A nanobody against the RQC P-site tRNA stabilizing factor

The starting design was a nanobody that sat with all three of its binding loops, CDR1, CDR2 and CDR3, against a surface made mostly of β-strands. Its target was the RQC P-site tRNA stabilizing factor from Mycoplasmatota. Every structure and binding effect described here was predicted by computation, not measured.

Target sequence: MRLDKFLKISRLIKRRSVAKKASEDDLVMVNEKIAKPSKEIAVGDLIKIRYAKTTIVLKVLSLNQSIKKEDASSMYEIIEKIDN

Starting design: EVQLVESGGGVVQPGRSLRLSCAASGFTISYRSMHWVRQAPGKGLEWIGNIYASGTTNYNPSLKSLVTISRDDSTNTLYLQMNSLRAEDTAIYYCARGNLFRPSNPPDISAFDYWGKGTLVTVSS

In silico complex, binder last:
């Protein structure tokens, strides 16, 4: 699954175009490396996202594309969170 | 300033249980991955387990049946419960904080950014 699609489906970033721009602006890392929107992600990967007010690190738990929006947070777990 | 202070170590008899504490200051413990690590006399560092910000705990498979990690967010304190202690559990026990800039799965002890001074546990009759 592409990084930008994962970020949209998991509801970590609401729109895929915004997810693509966030990755292109170097705000998203996968396994300690700045990641392109096309980066293929796997279960167990660590994704770091810098938002405006917070930074999170999450672990990918599931790539199931049929997850409903109310279950989207089950696709990952937060391992670190900090206010910027 | 970030500080981690372990307590609760001491001399205990084999077969007994012990709970260690790690008081954290300078950050909110529930926002970070927190780890327990031990070092037996003359040995290297051994990762015991962690708790993620999510509250999920993970353990070294060789220790999983003997230990439980928890935290109390209201007191900003991390805990290690150890059961059925053996002489080989004699060690200095450290708490450590995960590194936001070097996250890893599985956790990499060399990346942890803050460590306590440790508390000595001696298991002896």
């Amino acid at each position: 699954m592409r990084l930008d699609k994962f970020l949209k489906i998991s509801r970590l970033i609401k729109r895929r175009s915004v997810a693509k721009k966030a990755s292109e602006d170097d705000l998203v890392m996968v396994n300690e490396k700045i990641a392109k929107p096309s980066k293929e992600i796997a279960v167990g990967d660590l994704i770091k996202i810098r938002y405006a007010k917070t930074t999170i690190v999450l672990k990918v738990l599931s790539l199931n594309q049929s997850i409903k929006k109310e279950d989207a947070s089950s696709m990952y777990e937060i391992i670190e969170k900090i206010d910027n | 300033e970030v500080q981690l202070v372990e307590s609760g170590g001491g001399v205990v008899q084999p077969g007994r249980s012990l709970r260690l504490s790690c008081a954290a200051s300078g950050f909110t413990i529930s926002y970070r991955s927190m780890h327990w690590v031990r070092q037996a006399p003359g040995k290297g560092l051994e990762w015991i387990g962690n708790i993620y910000a999510s509250g999920t705990t993970n353990y070294n498979p060789s220790l999983k049946s003997l230990v439980t990690i928890s935290r109390d967010d209201s007191t900003n304190t991390l805990y290690l419960q150890m059961n059925s202690l053996r002489a080989e559990d004699t060690a200095i026990y450290y708490c450590a904080r995960g590194n936001l800039f070097r996250p890893s799965n599985p956790p990499d002890i060399s990346a942890f950014d803050y460590w306590g001074k440790g508390t000595l546990v001696t298991v002896s009759s």

Residues are numbered sequentially along each chain, not by an antibody scheme. CDR1 and CDR2 met one target strand backbone to backbone, with hydrogen bonds from binder Y31 to target K81, from binder S33 and A53 to target I79, and from binder S54 to target I78. Target E80 engaged binder R32 and S33, while target E77 engaged binder Y52, S54 and T56. From CDR3, L100 rested on target E80 and I82, P103 lay against target L46 and V57, and N105 touched target L46 and hydrogen-bonded to the backbone of target G44. Each mutant was made from, and compared with, the best design up to that point, called the parent sequence.

Following the replacement of P to W at position 103, the target was predicted to be bound far more weakly than by the parent sequence. The compact proline ring had fitted against the aliphatic side chains of target L46 and V57, whereas the mutant could not be placed reliably. Tryptophan is also hydrophobic, but its indole may have been too large, and the loop lost the backbone restraint that proline supplies.

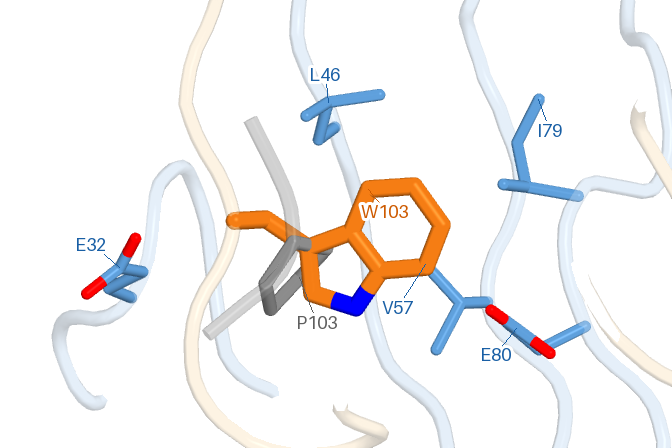
P to W at position 103, with the old side chain in gray, the new one in orange, and target E32, L46, V57, I79 and E80 in blue. Throughout, dashed lines are the polar contacts of just the one model drawn; the text follows the consensus of the predictions, so the two can differ.

Given P to D at position 103, the mutant was expected to fall far short of the parent sequence in binding. No dependable model of the complex emerged. Aspartate would bring a charge to the nonpolar patch of target L46 and V57, probably giving up water with little in return. Proline was kept.

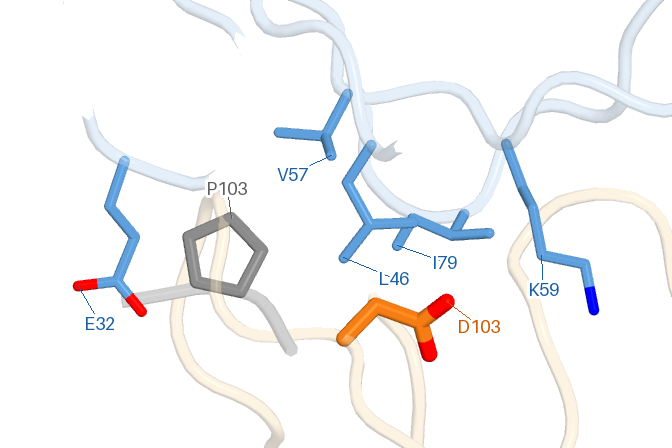
P to D at position 103, overlaid on the parent's pose, near target E32, L46, V57, K59 and I79.

The replacement of G to V at position 98 sharply lowered predicted affinity. This CDR3 glycine had only grazed target E80, and the valine mutant had no well-defined position on the target. So slight a contact does not explain the loss, although the loop may have needed the small size or conformational freedom of glycine.

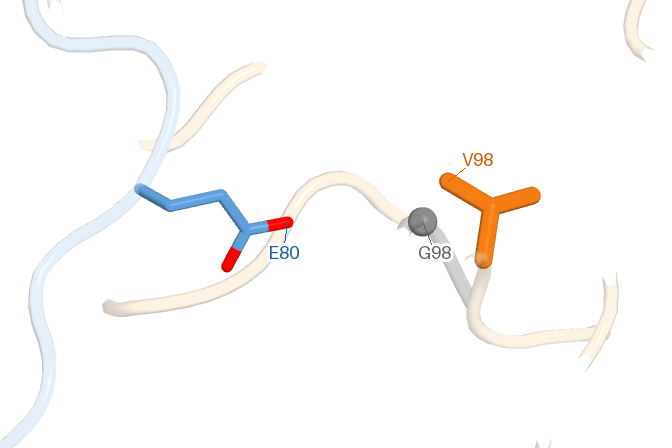
G to V at position 98, beside target E80.

For R to Y at position 102, computed affinity was lower than that of the parent sequence. The arginine had made only marginal contact with target E32, and the placement of the mutant was uncertain. A positive charge near that glutamate may have helped even without a salt bridge.

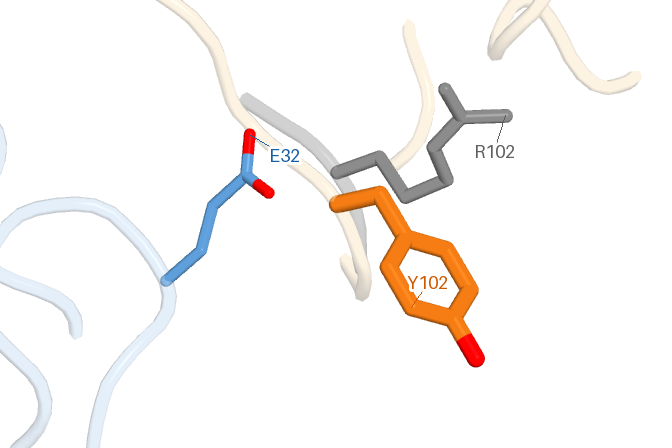
R to Y at position 102, beside target E32.

After R to H at position 32, the target was predicted to be bound much less well. In CDR1, the arginine had formed a salt bridge with target E80. Histidine is shorter and mostly uncharged at neutral pH, so it probably could not sustain that pairing, though the mutant's structure was too uncertain to show this.

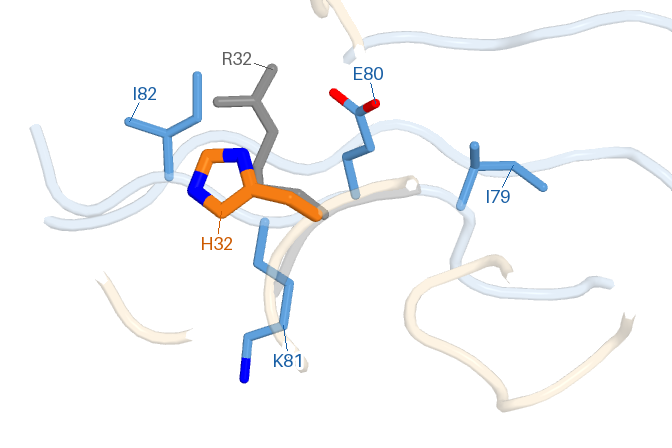
R to H at position 32, with target I79, E80, K81 and I82.

With L to D at position 100, the mutant was expected to trail the parent sequence in binding by a wide margin. Leucine had lain against target E80 and I82, and no trustworthy arrangement was found with aspartate. The likely cost was twofold: the isoleucine lost a nonpolar partner, and the glutamate was offered a like charge.

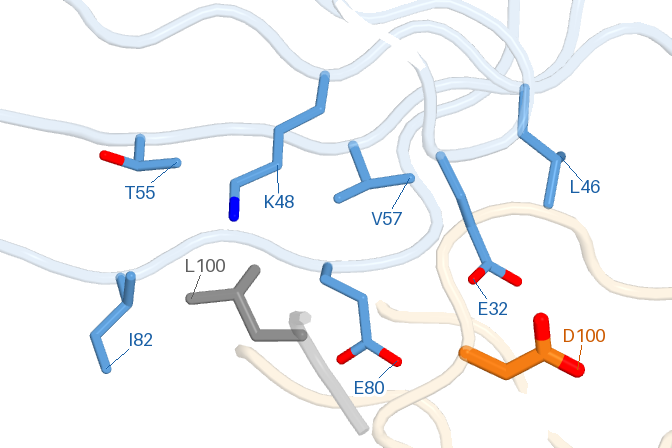
L to D at position 100, overlaid on the parent's pose, with target residues including T55, V57, E80 and I82.

The replacement of S to F at position 104 greatly reduced modelled affinity. The serine had just brushed target L46. A phenyl ring can in principle pack well against leucine, but this mutant found no convincing fit. The contacts left the cause open; crowding and a change in the shape of CDR3 were both possible.

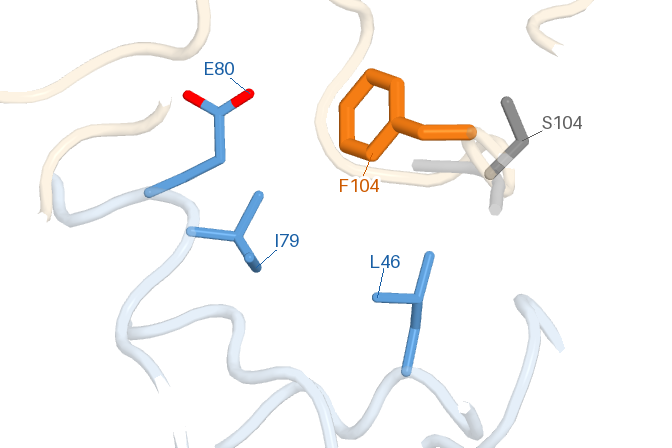
S to F at position 104, with target L46, I79 and E80.

For A to I at position 53, predicted affinity was far below that of the parent sequence. This CDR2 alanine had nestled against target I78 and I79 and shared a backbone hydrogen bond with I79. The mutant's binding mode was unresolved. Where two backbones approach so closely, a bulky β-branched side chain may hold them apart.

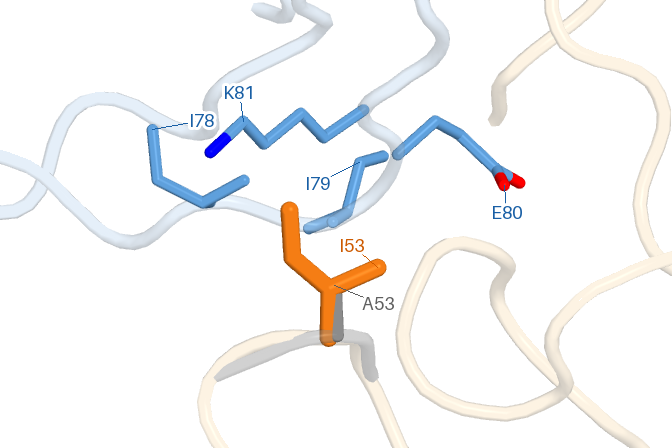
A to I at position 53, overlaid on the parent's pose, with target I78, I79, E80 and K81.

Following S to T at position 33, the target was expected to be bound less well than by the parent sequence. The serine had paired with the backbone of target I79 and hydrogen-bonded to target E80 through both backbone and side chain. Threonine keeps the hydroxyl, yet the mutant could not be positioned with confidence, suggesting that even an added methyl group disturbed this network.

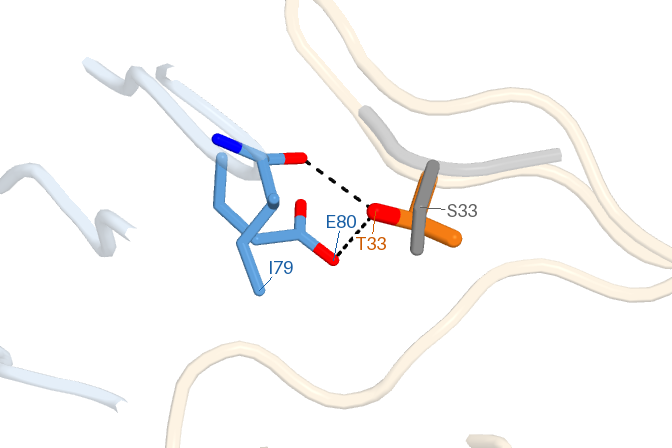
S to T at position 33, with target I79 and E80.

Given S to K at position 33, the mutant was predicted to bind far more weakly than the parent sequence. Lysine offered a charge complementary to target E80, but no reliable complex showed such a pairing. Its long chain was presumably a poor substitute at a site where serine made short-range hydrogen bonds to target I79 and E80.

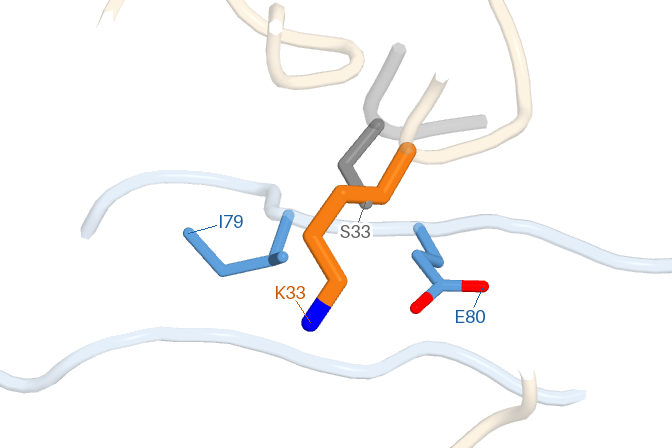
S to K at position 33, with target I79 and E80.

The replacement of L to I at position 100 greatly raised predicted affinity. Leucine had touched target E80 and I82; isoleucine kept both and also reached target T55, V57 and K81. Binder R32 gained a contact with target I82 as well. Because the two side chains are isomers, the gain probably came from shape, with branching at the β-carbon spreading the nonpolar surface more snugly over the strands. This mutant became the parent sequence.

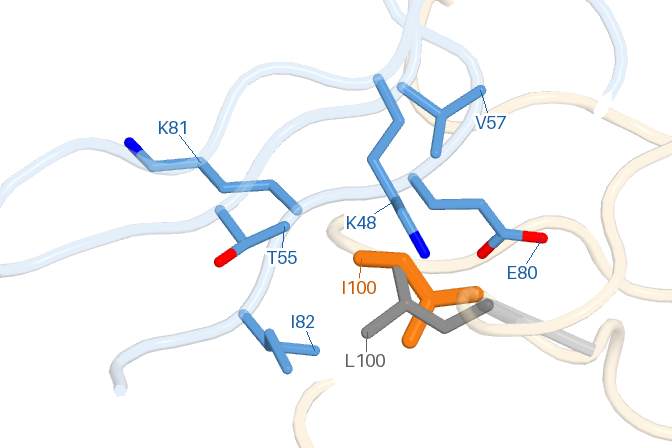
L to I at position 100, with target K48, T55, V57, E80, K81 and I82.

For R to G at position 102, computed affinity was much lower than that of the new parent sequence. The arginine had only skimmed target E32, which hardly accounts for so large an effect, and the mutant had no settled placement. Beyond removing the charge, glycine may have loosened the loop that presented binder I100 and P103.

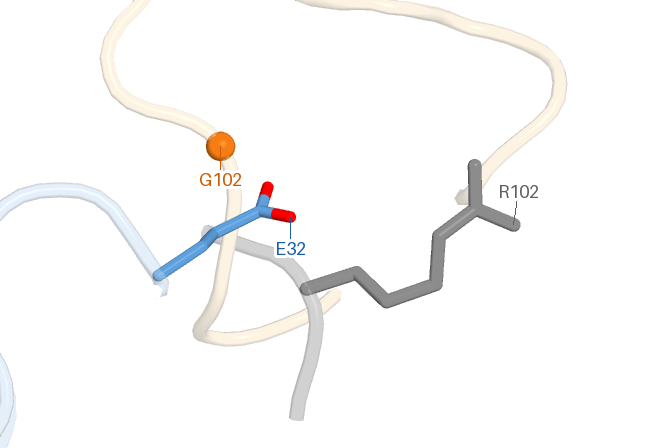
R to G at position 102, overlaid on the parent's pose, beside target E32.

After S to N at position 54, the target was predicted to be held far less tightly. The serine had hydrogen-bonded to target E77 while its backbone paired with that of target I78. The mutant gave no credible model of the complex. Asparagine can also donate hydrogen bonds, but its larger amide may not have satisfied both partners at the same spacing.

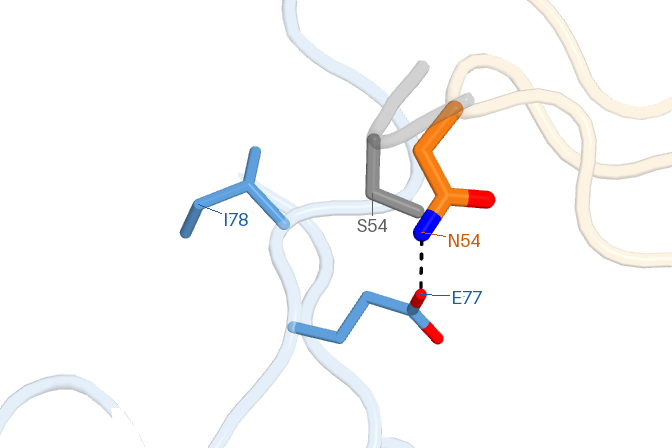
S to N at position 54, with target E77 and I78.

Given Y to W at position 31, the mutant was expected to surpass the parent sequence in binding. In the parent, tyrosine had leaned on target K81 and shared a backbone hydrogen bond with it. Tryptophan preserved both interactions and extended the packing to target I82 and D83, so its broader ring probably helped by covering more of the strand. W31 joined I100 in the parent sequence.

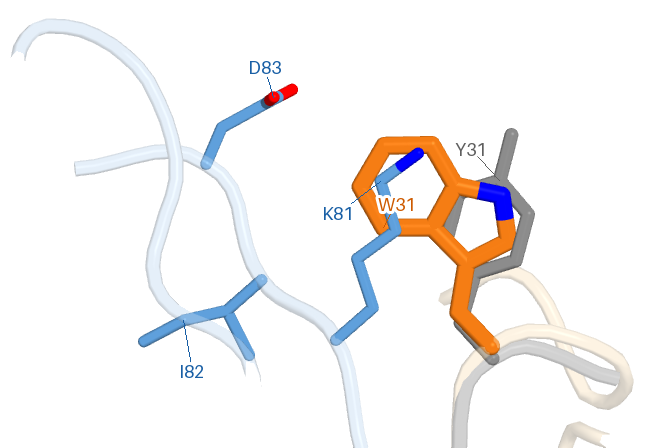
Y to W at position 31, with target K81, I82 and D83.

The replacement of I to R at position 100 cut predicted affinity severely. Isoleucine had fitted among target T55, V57, E80, K81 and I82, while the arginine mutant could not be seated with any certainty. Since aspartate had also fared badly here, the site appeared to call for a well-shaped nonpolar group over a charge of either sign.

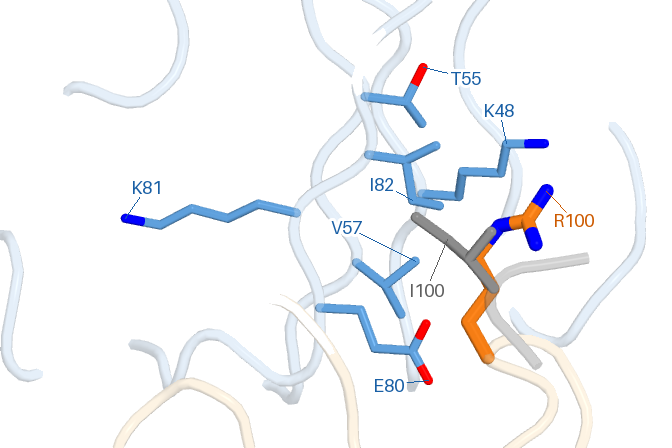
I to R at position 100, with target K48, T55, V57, E80, K81 and I82.

For S to R at position 33, modelled affinity was far lower than that of the parent sequence. Arginine lay against target I79 and E80, kept the backbone hydrogen bond to E80, and formed a salt bridge with it in place of serine's side-chain hydrogen bond. However, the backbone pairing with target I79 disappeared, as did the bond from binder N105 to target G44. The new ion pair apparently did not repay the disruption, consistent with the other larger residues tried here.

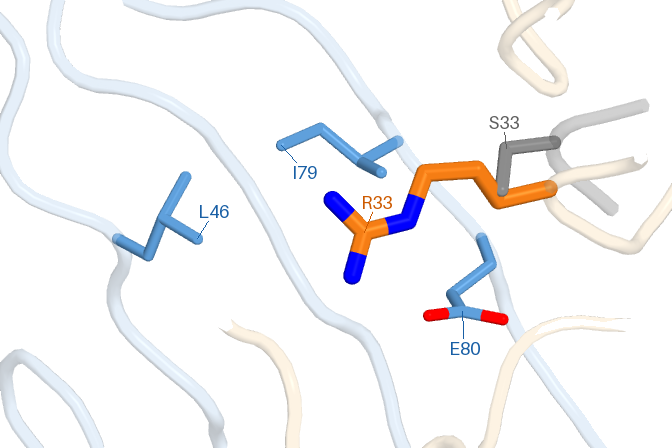
S to R at position 33, with target L46, I79 and E80.

Following W to Q at position 31, the target was expected to be bound more weakly than by the parent sequence. Glutamine retained the backbone hydrogen bond to target K81 but lost the packing against K81, I82 and D83. Tyrosine, tryptophan and glutamine all made that bond, so their differences probably lay in how much target surface each side chain covered. Tryptophan was kept.

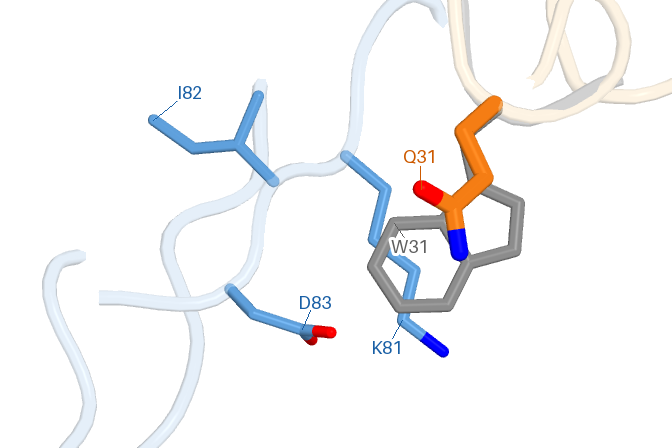
W to Q at position 31, with target K81, I82 and D83.

With R to Y at position 32, the mutant was predicted to fall far behind the parent sequence in binding. The arginine had combined a salt bridge to target E80 with packing against target I82, and the tyrosine mutant's orientation remained in doubt. Like histidine before it, tyrosine probably suffered for want of a positive charge to offer the glutamate.

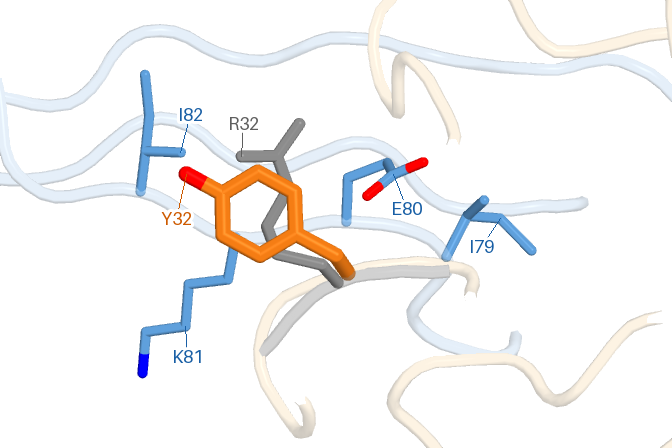
R to Y at position 32, overlaid on the parent's pose, with target I79, E80, K81 and I82.

The replacement of P to G at position 103 lowered computed affinity steeply. In this parent, proline rested on target E32 and V57. Glycine gave up that packing for a backbone hydrogen bond to E32, and in CDR1, binder S33 lost its backbone pairing with target I79. Together with the tryptophan and aspartate mutants, this suggested that the rigid ring helped to seat the binder beyond its own contacts.

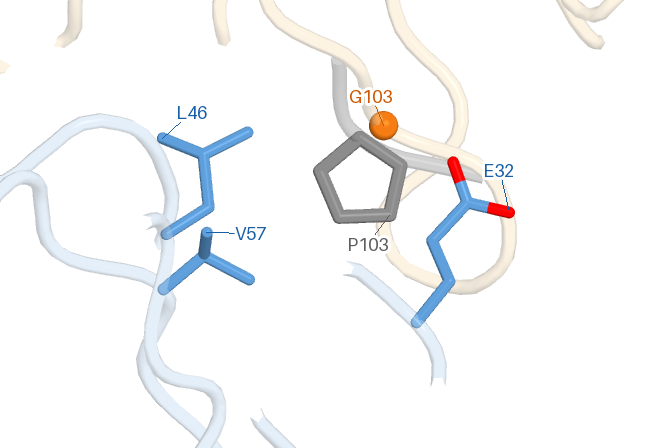
P to G at position 103, with target E32, L46 and V57.

The best design of the series carried L to I at position 100 and Y to W at position 31. It was predicted to bind far better than the starting design, and its interface was modelled with confidence.

Final design: EVQLVESGGGVVQPGRSLRLSCAASGFTISWRSMHWVRQAPGKGLEWIGNIYASGTTNYNPSLKSLVTISRDDSTNTLYLQMNSLRAEDTAIYYCARGNIFRPSNPPDISAFDYWGKGTLVTVSS

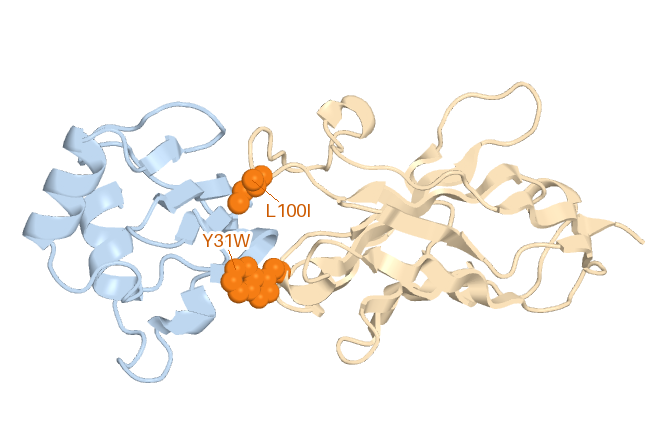
The whole final complex, with the target in pale blue, the binder in pale orange, and the side chains of binder W31 and I100 as orange spheres.

The predictions favored a binder that paired backbone to backbone with the target strand running from E77 to D83, using small residues along that seam: serine at binder positions 33 and 54, hydrogen-bonded to target E80 and E77 respectively, and alanine at 53. Around the seam they favored a broad aromatic ring at 31, arginine at 32 opposite target E80, β-branched isoleucine at 100, and compact, rigid proline at 103. Binder Y52, T56 and N105 also contributed contacts but were not varied. The changes to avoid, by the same predictions, were added bulk at 33, 53 or 54, a charge at 100, loss of the charge at 32, and loss of the proline at 103. Binder G98, R102 and S104 also appeared best retained, however lightly they touched the target.